Designing a nanobody against an archaeal metal-dependent transcriptional regulator

A glutamate on one helix of this archaeal metal-dependent transcriptional regulator sits ringed by side chains of the starting nanobody. Every structure and outcome here is a computer prediction, untested in the laboratory.

Target sequence: MTNPEKLHVEQKHKISTEMYLKIIFLLKEETGEDPKPVDVVKELGISKGSVSEMLKKLVDEGYIQYESYGKITLTDKGLEHAKNVVRKYLVIKHFLKDILKISPETVHDEACNLEHAFSDESIAKLNILLKLMEKGL

Starting nanobody, numbered sequentially rather than by an antibody scheme: EVQLVESGGGLVQAGGSLRLFCAASGFDTDYYIIAWLRQAPGKRREWVALINVAEKTRYADSVKDRFTISRDNAKNTVSLQMNSLKPEDTAIYFCARIRGGIYDLWGQGTQVTVSS

Modelled complex:
């Protein structure tokens, strides 16, 4: 008994980790500058305390380097993880938009939710399938 | 050959609307951050709007709530809808691709002139 409750807590941490790393990565991609905690607060719309707490966990887990009033820098581990989340988002977005023809106003939200649920293996196989379907058209 | 080509510029009266198009060739805009910038006579080029790979849009304060950036799924284009135009919006408008925080590809620009 109880494995579902532990799995639920672990899944929430995984989703939060992926959300934070994706946001940090995309903010850097947009501006060329490493973001500050205030930028993350604005993107997530949650308390400064919650962001501060999560950033400490991400430092401890080796995903970012961060000092109290400095910029947030992705480590190699964090960067590769963030890129993988964005890649999953893009593969899923292509599937929903171009194959399933889901309405444009829904595609983004569904892809954002699904990016946390698909394994690396599933995404790789989906991407191969999508490439084959492009050639078959 | 990779390029961006702007179109849709012209002369419009203050308060009017205009829609710009940025057509990409040689790459798929869905996989890149695309931005609009503008350069008014005698001024530095300034950022106007962007759309990132996760479909998040951002706007300069001067155009917020008047301009809308979007991707056109069918034509590999990014467009800029400009409403409630002011004489201060007169500029050459450029689209550009952002990669790693750097504008690594530019269009030639399209003139927008807003008469008072």
């Amino acid at each position: 008994m109880t494995n579902p409750e532990k799995l639920h807590v672990e899944q929430k941490h995984k989703i939060s980790t992926e959300m934070y790393l994706k946001i940090i990565f995309l903010l850097k991609e947009e501006t060329g500058e490493d973001p500050k905690p205030v930028d993350v607060v604005k993107e997530l719309g949650i308390s400064k305390g919650s962001v501060s707490e999560m950033l400490k966990k991400l430092v401890d887990e080796g995903y970012i380097q961060y000092e109290s009033y400095g910029k947030i820098t992705l480590t190699d581990k964090g960067l590769e993880h963030a890129k993988n989340v964005v890649r999953k988002y893009l593969v899923i977005k292509h599937f929903l938009k171009d194959i399933l023809k889901i309405s444009p106003e829904t595609v983004h939200d569904e892809a954002c939710n699904l990016e946390h649920a698909f394994s690396d293996e599933s995404i790789a196989k989906l991407n191969i399938l999508l490439k084959l379907m492009e050639k078959g058209l | 050959e990779v390029q961006l080509v702007e179109s849709g510029g012209g002369l419009v009266q203050a308060g009017g609307s205009l829609r710009l198009f940025c057509a990409a060739s040689g790459f798929d805009t869905d996989y890149y951050i695309i931005a609009w910038l503008r350069q008014a006579p005698g001024k530095r080029r300034e950022w106007v709007a962007l759309i990132n790979v996760a479909e998040k849009t951002r706007y300069a304060d001067s155009v917020k709530d008047r301009f809308t950036i979007s991707r056109d799924n069918a034509k590999n284009t990014v467009s800029l809808q400009m409403n409630s135009l002011k004489p201060e919006d007169t500029a050459i408008y450029f689209c550009a691709r952002i990669r790693g925080g750097i504008y690594d590809l530019w269009g030639q620009g399209t003139q927008v002139t807003v008469s008072s």

That glutamate is target E30, surrounded by binder I33 from the CDR1 loop and L50, N52 and R58 from CDR2. CDR2 also reaches target K93 and H108, while the CDR3 backbone meets target E29. Each candidate mutates the current lead, initially the starting nanobody, and is compared with it.

Problem: What does I to R at position 98, in CDR3, do?

Solution: The candidate scores below the current lead. Isoleucine only grazes target E29 and E30, whereas arginine lies against E30 and hydrogen-bonds to the target backbone from E29 to T31. Binder G101 loses its backbone bond to target E29, which may outweigh those gains.

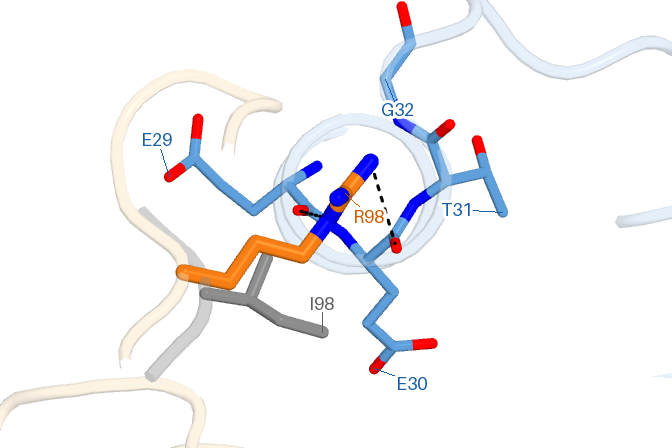
I to R at position 98 near target E29, E30, T31 and G32, with the old side chain gray, the new one orange and target residues blue. These views use one predicted model apiece and draw its polar contacts as dashes; the discussion ignores those that don't recur across predictions.

Problem: How does V to A at position 53, in CDR2, fare?

Solution: It is far inferior by the score. Valine's backbone hydrogen-bonds to target K93, but with alanine the nanobody cannot be placed reliably. Alanine could make the same bond, so the missing nonpolar bulk probably matters.

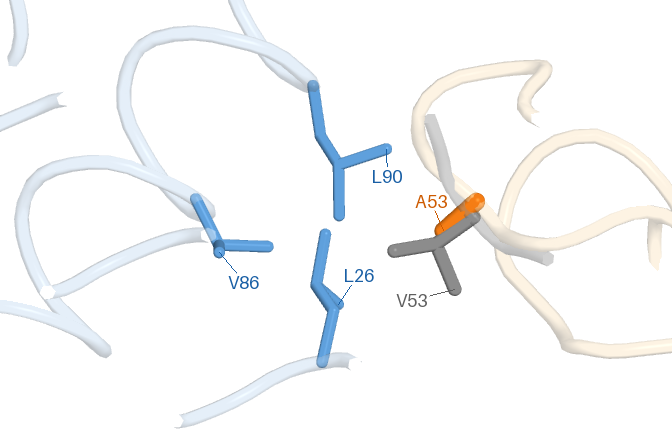
V to A at position 53, with target L26, V86 and L90.

Problem: What about I to L at position 98?

Solution: This scores below the current lead. Leucine rests against target E30, which isoleucine only brushes. The contacts do not explain the drop.

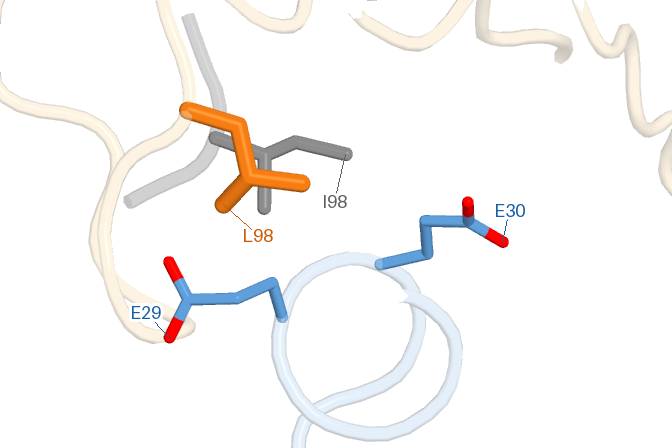
I to L at position 98, with target E29 and E30.

Problem: What follows from K to R at position 56, in CDR2, with R to N at position 99, in CDR3?

Solution: The pair is inferior by the score. Binder R56 turns a marginal contact with target E43 into a salt bridge and a backbone hydrogen bond, while N99 gives up a faint touch on target E29. Binder V53 gains target L90, but R58 no longer lies against target E30. Neither mutation can be blamed separately.

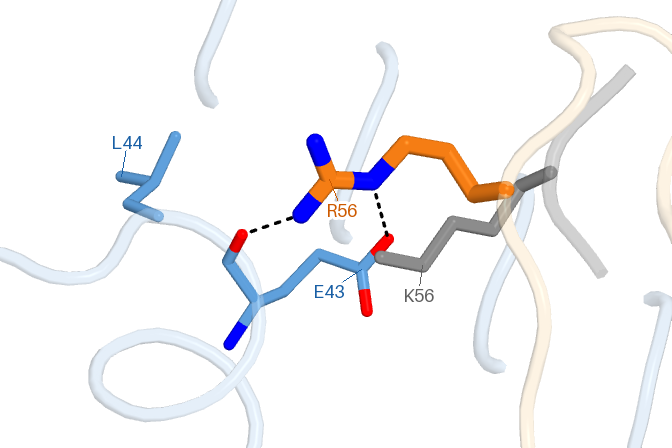
K to R at position 56, with target E43 and L44.

Problem: How do D to F at position 30, in CDR1, and N to V at position 52, in CDR2, fare together?

Solution: They score far below the current lead, and no dependable binding arrangement emerges. Binder D30 normally forms a salt bridge with target K97, and N52 a hydrogen bond with target E30. The nonpolar replacements can supply neither, so either loss could be responsible.

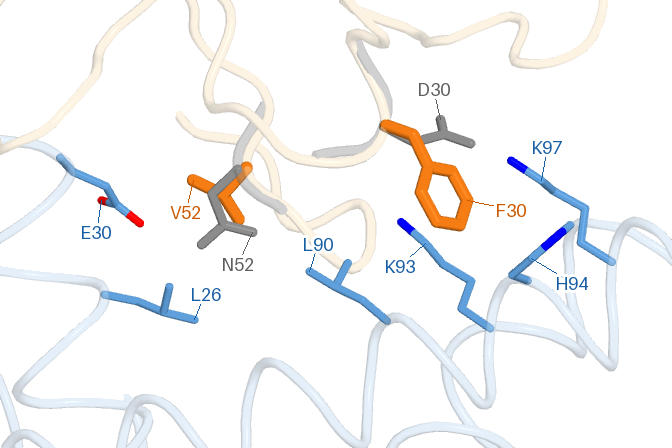
D to F at position 30 and N to V at position 52, laid onto the earlier design's pose, with target L26, E30, L90, K93, H94 and K97.

Problem: What happens with A to G at position 54, in CDR2?

Solution: By the score, the candidate is inferior. Glycine keeps the backbone hydrogen bond to target H108, binder V53 gains target Y89 and L90, and binder D30 pairs with target K93. However, binder G101 loses its backbone bond to target E29. Removing the methyl group may loosen the loop and shift the fit.

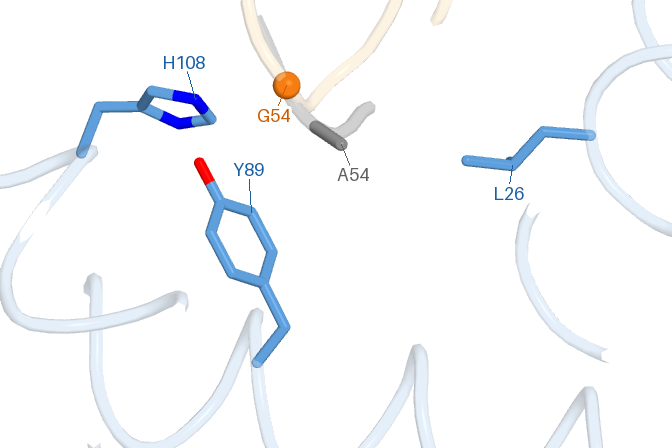
A to G at position 54, with target L26, Y89 and H108.

Problem: And V to F at position 53?

Solution: This candidate scores above the starting nanobody and becomes the current lead. Phenylalanine keeps the backbone bond to target K93 and settles among target L26, V86, Y89 and L90. Covering this nonpolar patch plausibly explains the gain. Binder D30 and Y31 pick up contacts with target K93, although binder E55 loses its salt bridge there and A54 its bond to target H108.

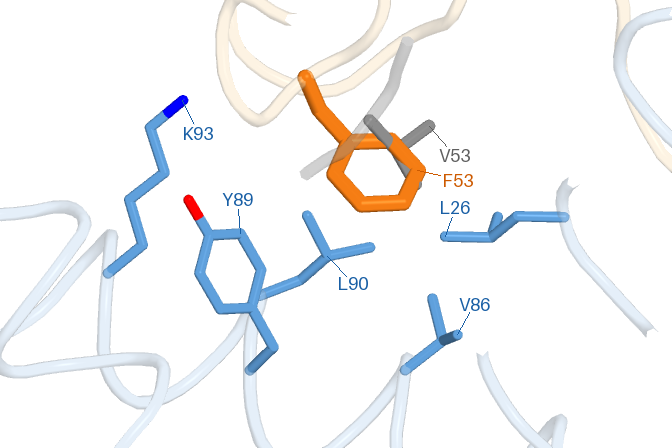
V to F at position 53, with target L26, V86, Y89, L90 and K93.

Problem: With F53 in place, what does N to I at position 52 do?

Solution: It falls far below the current lead in score. Isoleucine touches target E30 but cannot hydrogen-bond to it as asparagine does, probably leaving the carboxylate partly buried and short of a partner. Binder framework residue R71 also comes close to target K97, setting positive against positive.

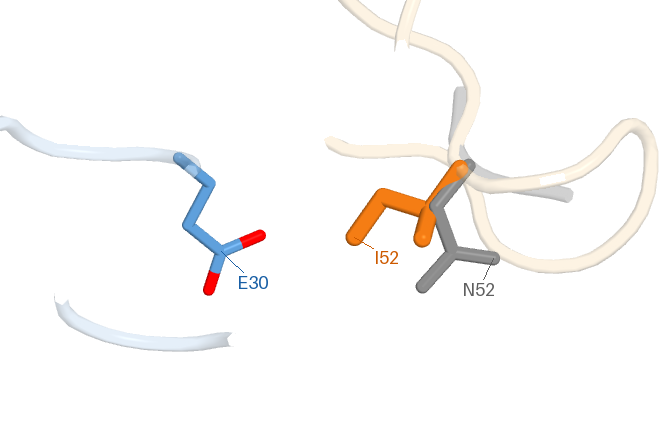
N to I at position 52, with target E30.

Problem: What comes of D to P at position 30 with G to E at position 100, in CDR3?

Solution: The combination is far inferior by the score. Proline retains a backbone bond to target K93 but forfeits aspartate's salt bridges to K93 and K97. Binder E100 keeps the backbone bond to target E29 and adds a salt bridge to target K83. The lost charge pairs or the stiffer loops could be the cost.

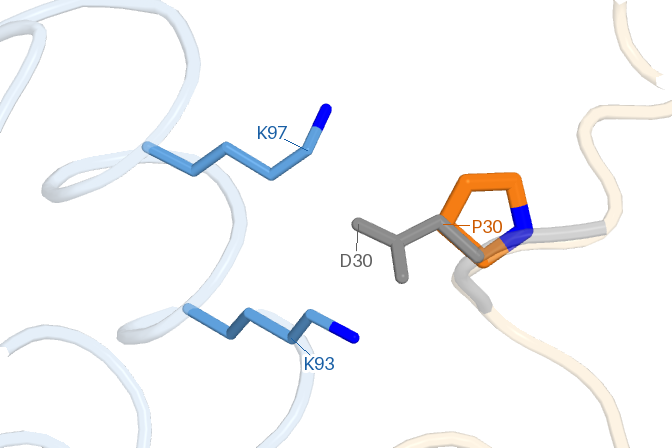
D to P at position 30, with target K93 and K97.

Problem: How does F to W at position 53 fare alongside G to T at position 101, in CDR3?

Solution: The candidate scores far below the current lead. Tryptophan meets the same target residues as phenylalanine, and threonine keeps a backbone bond to target E29 while adding contact with K28 and E29. Binder A54 loses target Y89. Crowding by either larger residue is possible, but the contacts leave so large a drop unexplained.

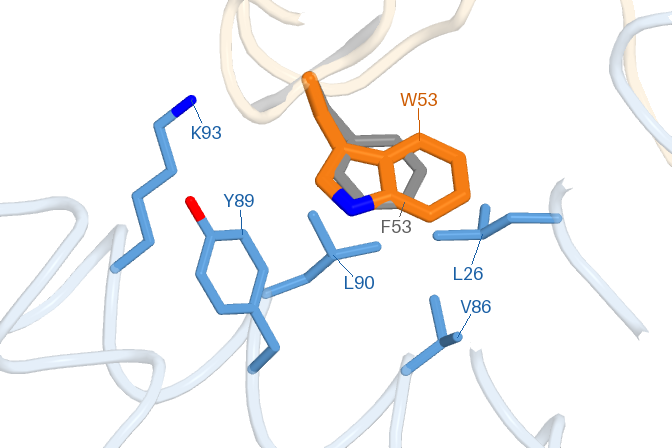
F to W at position 53, with target L26, V86, Y89, L90 and K93.

Problem: What about F to V at position 53 with A to M at position 54?

Solution: The pair is superior by the score and becomes the current lead. Valine gives up the ring's nonpolar contacts but keeps the backbone bond to target K93. Where alanine touches target Y89 and H108, methionine stretches across K22, L26 and Y89, and its backbone bonds to H108. Binder E55 regains its salt bridge to target K93, while Y31 loses target K93 and H94. The flexible methionine seems to cover part of the same patch from the neighboring position.

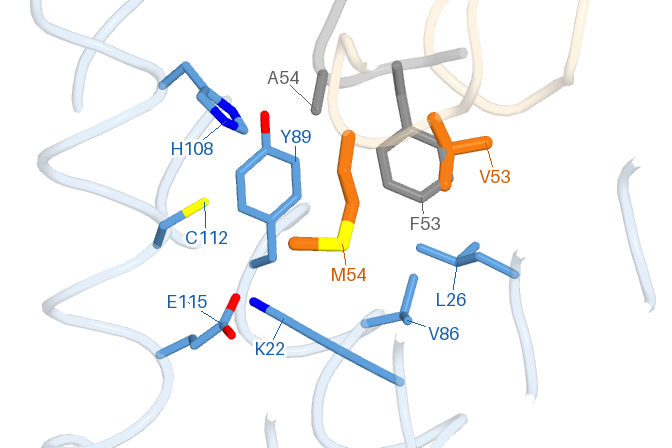
F to V at position 53 and A to M at position 54, with target K22, L26, V86, Y89, H108, C112 and E115.

Problem: What is the effect of I to P at position 33, in CDR1, with G to P at position 100?

Solution: By the score, this is far inferior. Isoleucine lies against target E29 and E30, whereas binder P33 just skims E29. Binder P100 touches that residue but, having no backbone NH, loses glycine's hydrogen bond to it. The backbone bond from binder G101 goes too, as does R58's packing against target E30. Either proline could be disturbing this side of the interface.

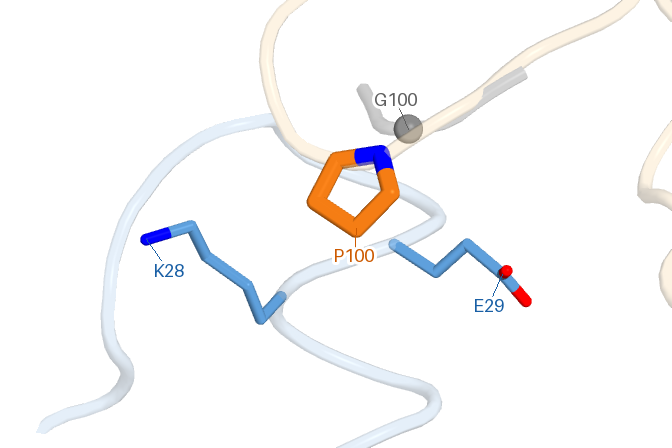
G to P at position 100, with target K28 and E29.

Problem: How do D to W at position 30 and R to H at position 58, in CDR2, fare?

Solution: Together they score far below the current lead. Tryptophan spreads over target K93, K97 and V107 but drops the salt bridge to K97. Histidine offers a hydrogen bond to target E30 in place of arginine's salt bridges to E30 and E43. The added surface contact apparently cannot replace the charge pairs, though each mutation's share is unknown.

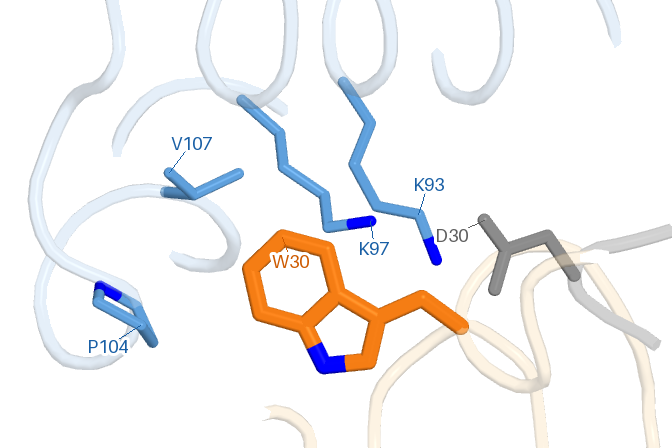
D to W at position 30, with target K93, K97, P104 and V107.

Problem: What happens with I to R at position 33 and I to H at position 98?

Solution: The candidate is far inferior by the score, and its placement on the target becomes uncertain. In the current lead, binder I33 rests on target E29 and E30, with I98 at their edge. Arginine might seem suited to these acids, but one or both replacements may fit poorly in the space the isoleucines fill.

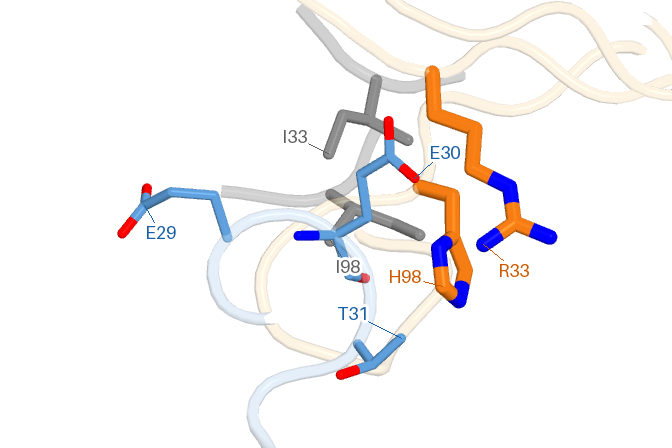
I to R at position 33 and I to H at position 98, with target E29, E30 and T31.

Problem: What does R to Y at position 58 do?

Solution: It scores far below the current lead. Tyrosine lies against target E30 and E43 and hydrogen-bonds to E43, but being neutral it cannot reproduce arginine's salt bridges to them. This single mutation suggests that positive charge matters here.

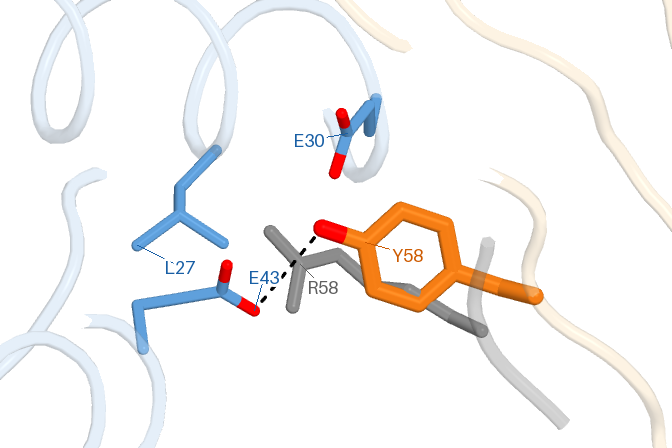
R to Y at position 58, with target L27, E30 and E43.

The best design overall is the one with V53 and M54: EVQLVESGGGLVQAGGSLRLFCAASGFDTDYYIIAWLRQAPGKRREWVALINVMEKTRYADSVKDRFTISRDNAKNTVSLQMNSLKPEDTAIYFCARIRGGIYDLWGQGTQVTVSS

Its interface is confidently predicted. Because position 53 is back to valine, it differs from the start only by A to M at position 54, so that mutation accounts for its scoring above the starting nanobody.

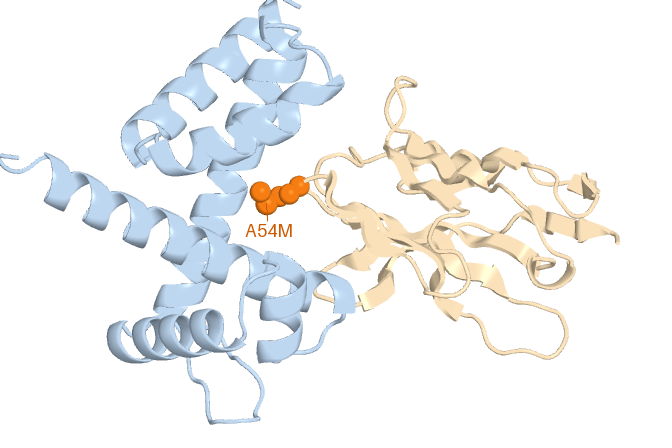
The whole final complex, with the target pale blue, the binder pale orange and the side chain that differs from the start as orange spheres.

The predictions favor a binder that covers the target's nonpolar patch around L26 and Y89 from CDR2. Methionine at position 54 beside valine at 53 does best, and phenylalanine at 53 beside alanine at 54 also helps. Shrinking these residues to alanine at 53 or glycine at 54 is disfavored.

Around that patch, the predictions favor matched polar partners: a hydrogen-bonding asparagine at binder position 52 for target E30, and a positive arginine at 58 for target E30 and E43. The best design also keeps aspartate at 30 for target K97, isoleucine at 33, and glycines at 100 and 101 whose backbones hold target E29, though these were only changed in pairs. Isoleucine at 98 is preferred over each replacement tried. The main things to avoid are trading salt bridges or hydrogen bonds for bulk, and adding contacts at the expense of the backbone bonds to target E29.